Minibinder edits against a Paenibacillus anti-anti-sigma factor

Target, the anti-anti-sigma factor from Paenibacillus (possibly one domain of it): MSSIMYDPQGNGKGIPIHYHSRPVGAYLYILLTGKLTYGYESRAKEGLRRAVRPAEGYMIDLSGLALIDSTGLGVLVHFVQTYCKDCRGVAVIVQDELMKELLAIAKLELLMPICESVQEAVQRLDEIGKGLEEGREE

Starting binder: SNVLEELEEEFEDLKEEAIEKLENGEMSLEEFFKKAEDLAKNFYEEKKKKGIEVSEIDVIFPLVKFILNFL

Predicted structure:
């Protein structure tokens, strides 16, 4: 009760992260908007948990993000580990050159196809799924 | 698990060797992360050569996590 009177910092009401998801063929498309940065890791993971539905693969669209940092990239890595156990993969959709540079520096292309469009992401996920169906052993 | 711990120790050794050069500007982040990637690739090939079960993903996740923790 009285903690509301003692909250001078505010609680991040300026830039919440939002999620919009819809199916695209056998895949789930998830658009992220807002900021995916330090301090929002738990909320971002919870939001993605609520947005996710079973699919053969996922496309995470960063086009609506104002900002992402290494913590935000960690949320994407956690998404792959958590939700793509039996799936074709997770593709990232991004056009911003600075964000693409950050993804490349972090070597995220080793885990997730980095794409500029939904069409490209679908194509890349189809290619990965074909490889998995051909009986890759672990 | 012991395999992943071994890889993580190799990443920490690489970091220790590189930290002064990184701070002095004698090595770029790009060069450092390339060295980490090569370390992971060589680790994978070495274990596979010895018949130890390891997949590419088993070294790529630790590699990317190492890079992200450094950033």
């Amino acid at each position: 009760m009285s903690s509301i009177m003692y909250d001078p910092q505010g609680n991040g009401k300026g830039i919440p992260i939002h999620y919009h998801s819809r199916p695209v063929g056998a895949y789930l498309y998830i658009l992220l908007t807002g900021k995916l940065t330090y301090g929002y890791e738990s909320r971002a993971k919870e939001g993605l948990r609520r947005a996710v539905r079973p699919a053969e693969g996922y496309m995470i669209d960063l086009s609506g993000l104002a900002l992402i940092d290494s913590t935000g990239l960690g949320v994407l890595v956690h998404f792959v580990q958590t939700y793509c156990k039996d799936c074709r993969g997770v593709a990232v959709i991004v056009q911003d050159e600075l964000m693409k540079e950050l993804l490349a520096i972090a070597k995220l292309e080793l885990l997730m196809p980095i794409c500029e469009s939904v069409q490209e992401a679908v194509q890349r996920l189809d290619e990965i799924g074909k490889g998995l169906e051909e009986g890759r052993e672990e | 698990s012991n395999v992943l711990e071994e890889l993580e120790e190799e990443f920490e050794d690489l970091k220790e060797e590189a930290i002064e050069k990184l701070e002095n500007g004698e090595m770029s982040l790009e060069e450092f992360f390339k060295k980490a990637e090569d370390l992971a690739k060589n680790f994978y090939e070495e274990k596979k050569k010895k018949g130890i079960e390891v997949s590419e993903i088993d070294v790529i996740f630790p590699l990317v996590k190492f890079i992200l923790n450094f950033l």

All structures and binding outcomes below came from computational prediction, not from experiment.

Mutant 1. Phe33Met + Phe61Tyr decreased predicted affinity relative to the starting binder, the first incumbent. In binder helix 2, Phe33 had rested on target Ile105, which methionine only grazed. In helix 3, Tyr61 kept target Val77, Gln81 and Leu111 but lost Val80. Either loss of hydrophobic contact could have been responsible.

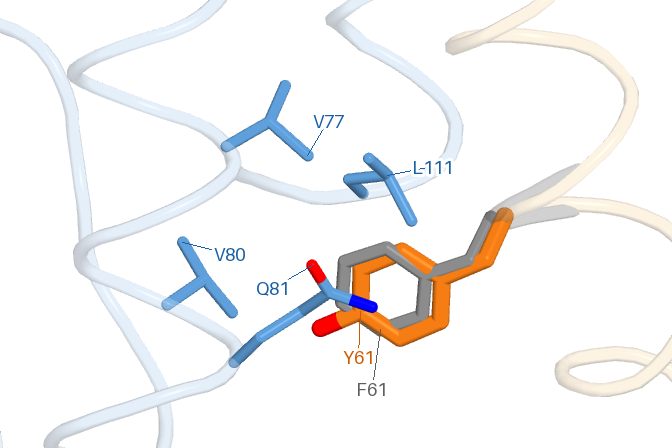
Phe61Tyr beside target Val77, Val80, Gln81 and Leu111, with the old side chain gray, the new one orange and target residues blue. The close-ups each come from a single predicted structure, whose polar contacts are dashed; the text counts only contacts that most of the models share.

Mutant 2. With Phe33Leu + Leu68Phe, predicted affinity decreased sharply. Leu33 scarcely reached target Ile105. At 68, in helix 3, phenylalanine added target Asp69, Leu103 and Ala106 to leucine's Ser70 and Leu73. However, the binder shifted, rearranging the contacts of its Phe61 and breaking its Lys65 hydrogen bond to target Gln81. The ring may have fitted only by displacing the binder.

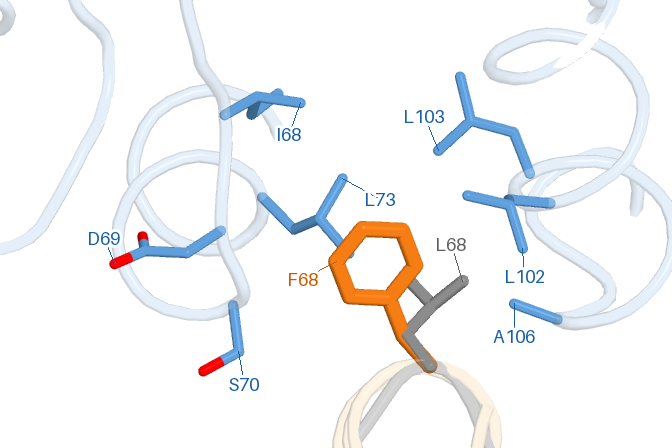
Leu68Phe near target Ser70, Leu73, Leu103 and Ala106, with the old binder laid onto the new pose.

Mutant 3. Glu37Asp + Glu53Arg decreased predicted affinity. Glu37, in helix 2, had formed a salt bridge with target Lys107 and lain against Leu110. Aspartate still touched the lysine but lost both interactions, probably for being one carbon shorter. Loop position 53 had no lasting target contact in either form.

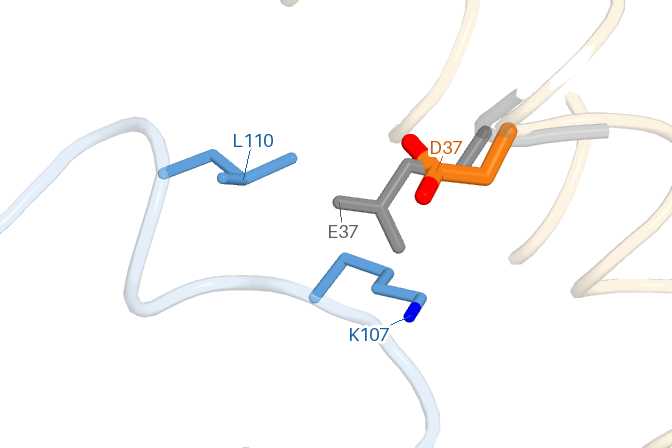
Glu37Asp with target Lys107 and Leu110.

Mutant 4. A large decrease in predicted affinity followed Phe33His + Glu53Leu + Ser55Thr. The smaller, more polar histidine ring hardly met target Ile105, while both loop positions remained without steady contacts. Weaker hydrophobic packing at 33 was a plausible cause, though not an isolated one.

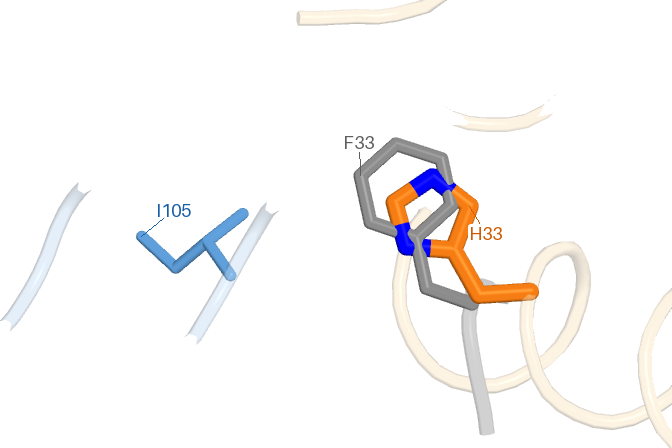
Phe33His with target Ile105.

Mutant 5. Glu37Arg + Leu68Glu greatly decreased predicted affinity. The model could not place the binder reliably, so its contacts were unknown. In the earlier pose, arginine would have faced the like charge of target Lys107, and glutamate would have brought a charge against hydrophobic target Leu73.

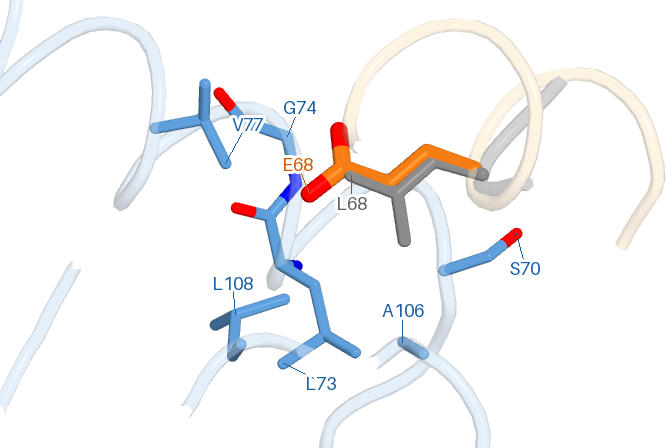
Leu68Glu laid onto the earlier pose, near target Ser70, Leu73 and Val77.

Mutant 6. Predicted affinity decreased with Ile57His + Phe61Tyr. Ile57, in helix 3, had brushed target Leu111, whereas histidine made no lasting contact. Tyr61 this time retained all of phenylalanine's partners, so the contacts explained little.

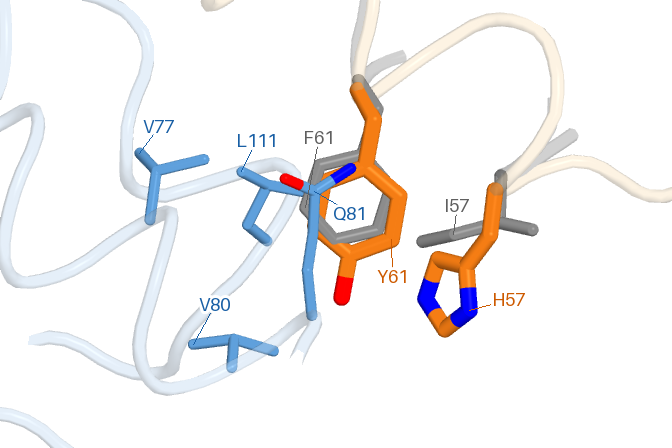
Phe61Tyr and Ile57His with target Val77, Val80, Gln81 and Leu111.

Mutant 7. Lys35Glu + Phe61Ile increased predicted affinity and became the incumbent. Position 35, in helix 2, stayed off the interface. Ile61 kept target Gln81 and Leu111 but gave up Val77 and Val80, and binder Val64 loosened from target Leu111. In exchange, binder Ile57 settled against target Lys85 and Leu111, and binder Asp58 formed a salt bridge with that lysine. The smaller side chain may have let this end of helix 3 approach, although the charge reversal at 35 could also have contributed.

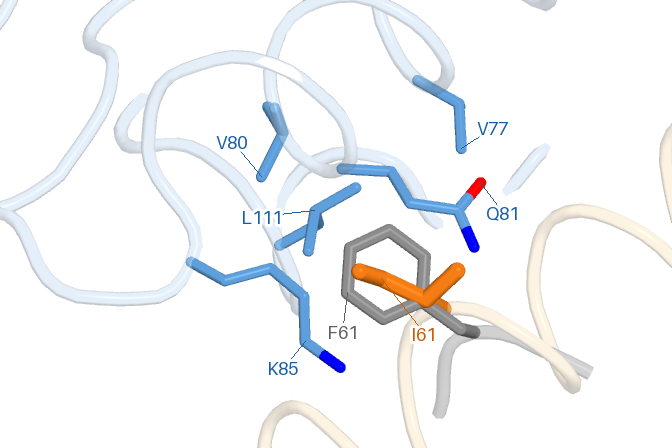
Phe61Ile with target Val77, Val80, Gln81, Lys85 and Leu111.

Mutant 8. For Glu37Lys + Leu68Met + Leu71Ile, predicted affinity decreased steeply. Lys37 could not pair with target Lys107 and barely reached Leu110. Met68 traded target Ser70 for Val77, and the terminal Ile71 traded it for Ala106. Binder Phe33 also left target Ile105. Replacing a salt bridge with like charges was a likely part of the cost.

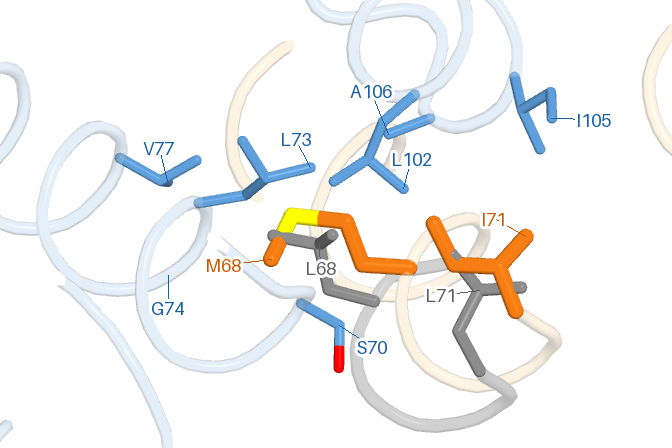
Leu68Met and Leu71Ile near target Ser70, Leu73, Val77, Ile105 and Ala106.

Mutant 9. Leu68Tyr alone produced a large decrease in predicted affinity. Tyrosine kept target Ser70 and Leu73 and added Gly74, but farther along helix 3, binder Ile57 and Asp58 both lost target Lys85. As with phenylalanine here, the bulky ring seemed to gain local contact by disturbing the fit elsewhere.

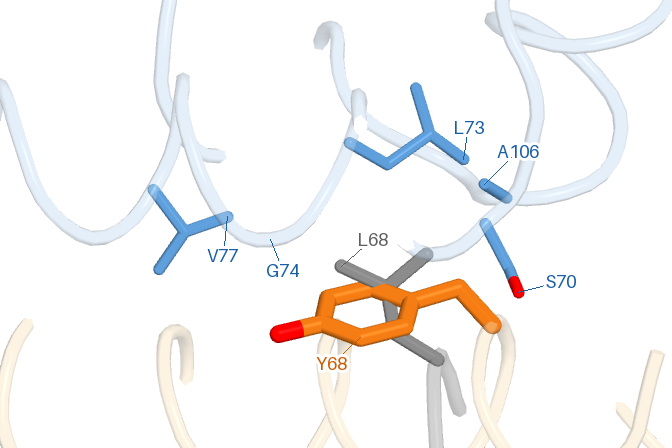
Leu68Tyr with target Ser70, Leu73 and Gly74.

Mutant 10. Val64Arg decreased predicted affinity substantially. No dependable pose emerged. Valine, in helix 3, had only lightly touched target Val77, Ala106, Lys107 and Leu108, but that largely nonpolar space apparently could not accept a long, positive side chain.

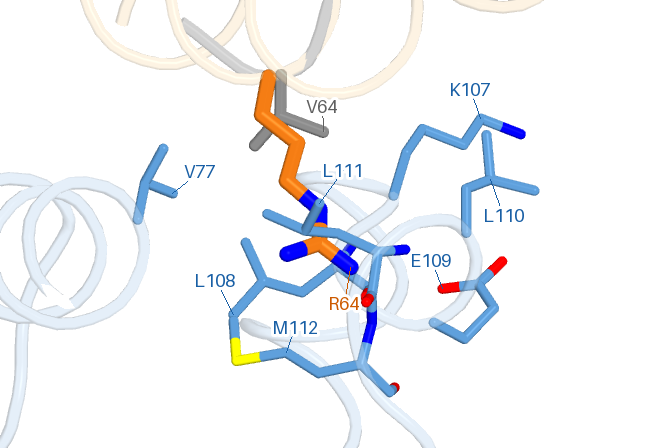
Val64Arg laid onto the earlier pose, near target Val77, Lys107, Leu108 and Leu111.

Mutant 11. Predicted affinity decreased greatly with Ile61Tyr + Val64Trp + Leu68Tyr. The binder's placement was uncertain. Large rings on successive turns of helix 3 probably crowded the face that had met target Leu73 and Leu111, and Tyr68 had already been costly alone.

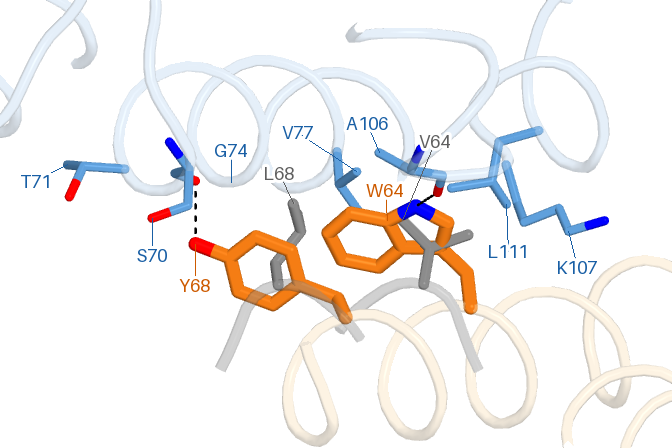
Val64Trp and Leu68Tyr near target Ser70, Gly74, Val77, Ala106 and Leu111.

Mutant 12. Ile61Pro + Lys65Arg brought a large decrease in predicted affinity. Pro61 still met target Gln81 and Leu111, and Arg65 kept the hydrogen bond to Gln81 but lost lysine's packing on Val77. Binder Ile57 lost target Lys85 and Leu111, and the binder's Asp58 salt bridge broke. Proline lacks a backbone hydrogen-bond donor and may have distorted helix 3.

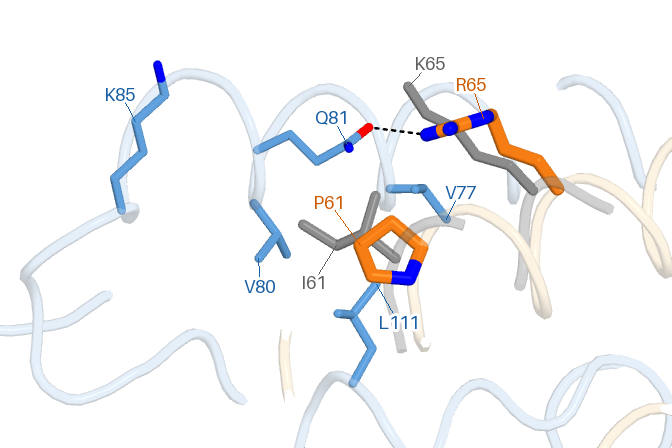
Ile61Pro and Lys65Arg with target Val77, Gln81, Lys85 and Leu111.

Mutant 13. With Glu37Arg + Ile57Ala + Leu68Gly, predicted affinity decreased markedly. The model found no trustworthy arrangement. The edits removed the acidic partner of target Lys107 and cut back side chains that had covered target Leu111 and Leu73, any of which could have mattered.

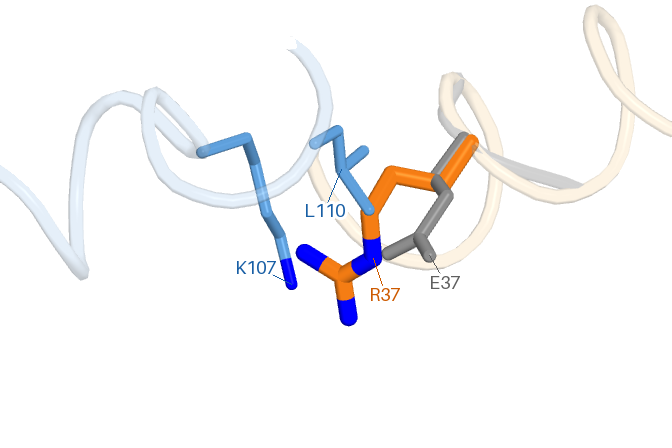
Glu37Arg laid onto the earlier pose, with target Lys107 and Leu110.

Mutant 14. Ile60Phe increased predicted affinity and was carried forward. This helix 3 position kept target Leu110 and Leu111 as partners, and the broader ring presumably covered them more fully. Binder Val64 regained target Leu111, binder Glu37 added packing on target Lys107, and binder Ile57 moved from target Leu111 to Val80. As the sole edit, phenylalanine accounted for the gain.

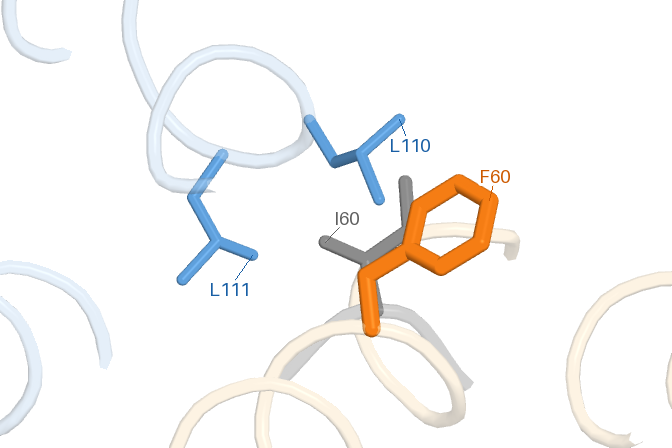
Ile60Phe with target Leu110 and Leu111.

Mutant 15. Predicted affinity increased with Lys34Asp + Ile57Gln + Asn69Gln, which became the incumbent. Lys34, in helix 2, had made no steady contact, but aspartate joined binder Glu37 in pairing with target Lys107. Gln57 only skimmed target Val80 and Cys84, and binder position 69 stayed out of contact. The added salt bridge was the likeliest explanation, but it was not tested alone.

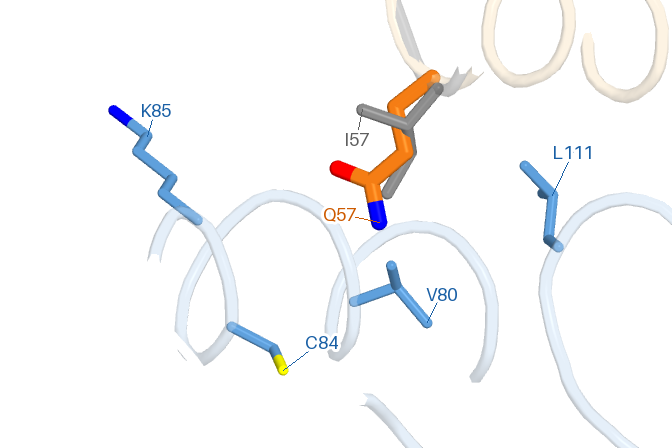
Ile57Gln near target Val80, Cys84, Lys85 and Leu111.

Mutant 16. Glu37Ala + Leu63Glu sharply decreased predicted affinity. Alanine still touched target Lys107 but lost the salt bridge and Leu110. Glu63, in helix 3, lost leucine's slight contact with target Leu110. The pose shifted, and binder Leu68 left target Ser70. Binder Asp34 apparently could not compensate for the combined changes.

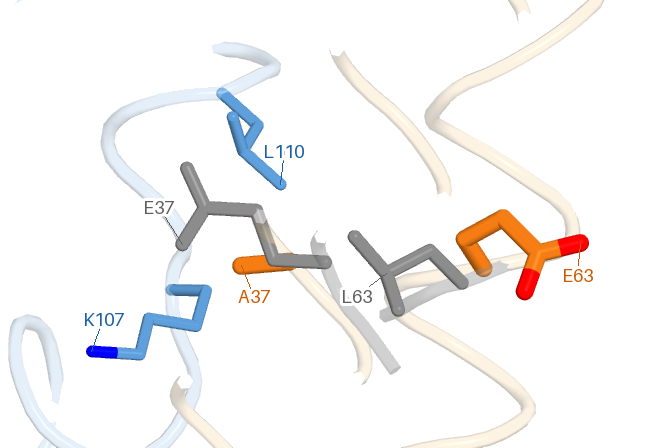
Glu37Ala and Leu63Glu with target Lys107 and Leu110.

Mutant 17. Glu53Lys + Ser55Lys left predicted affinity about the same, and the incumbent stayed. Lys53 made no steady contact. Unlike serine, Lys55 hydrogen-bonded to the backbone of target Lys85 and formed a salt bridge with target Asp86. Such loop interactions may barely repay the cost of shedding water and ordering a flexible side chain.

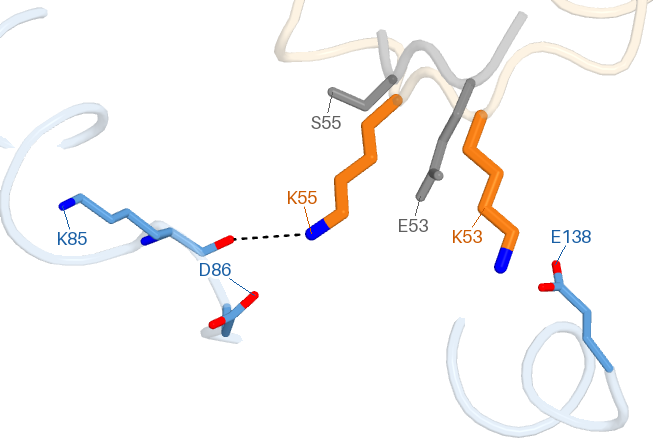
Ser55Lys and Glu53Lys with target Lys85, Asp86 and Glu138.

Mutant 18. After Glu20Asp + Asn24Ser + Glu53Lys, predicted affinity was essentially unchanged, and the edits were not kept. Binder positions 20 and 24, in helix 1, and loop position 53 had no steady target contact before or after, consistent with that result.

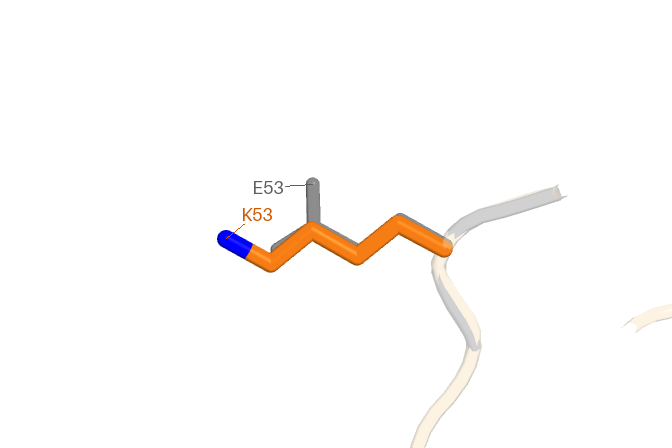
Glu53Lys, with no target residue close enough to draw.

The best design overall was mutant 15, carrying Lys34Asp + Lys35Glu + Ile57Gln + Ile60Phe + Phe61Ile + Asn69Gln. Its predicted affinity was far above the start, and its interface was modelled with confidence.

Final binder: SNVLEELEEEFEDLKEEAIEKLENGEMSLEEFFDEAEDLAKNFYEEKKKKGIEVSEQDVFIPLVKFILQFL

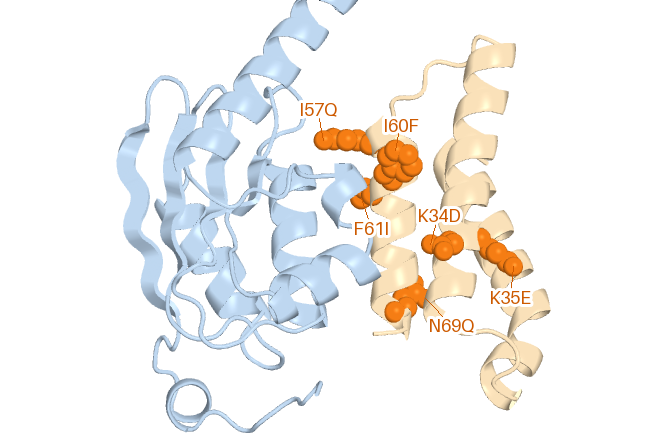
The whole final complex, with the target pale blue, the binder pale orange and side chains that differ from the start as orange spheres.

Against this target, the predictions favored a hydrophobic helix 3 face with carefully sized side chains. Binder Phe60 covered target Leu110 and Leu111, Ile61 met target Gln81 and Leu111, Val64 met target Leu111, and Leu68 met target Ser70 and Leu73. Binder Ile67 and Leu71 added contacts around target Ala106, while binder Lys65 lay along target Val77 and hydrogen-bonded to Gln81. From helix 2, the predictions favored phenylalanine at 33 against target Ile105 and acidic partners for target Lys107: aspartate at 34 and the longer glutamate at 37.

They disfavored arginine at 64 and tyrosine at 68, each tested alone. Evidence from combined edits also argued against other replacements of Leu68, tyrosine or proline at 61, smaller side chains at 33, and shorter or positive ones at 37. Extra contacts did not by themselves raise predicted affinity, particularly when they lay in a loop or came with losses elsewhere along helix 3.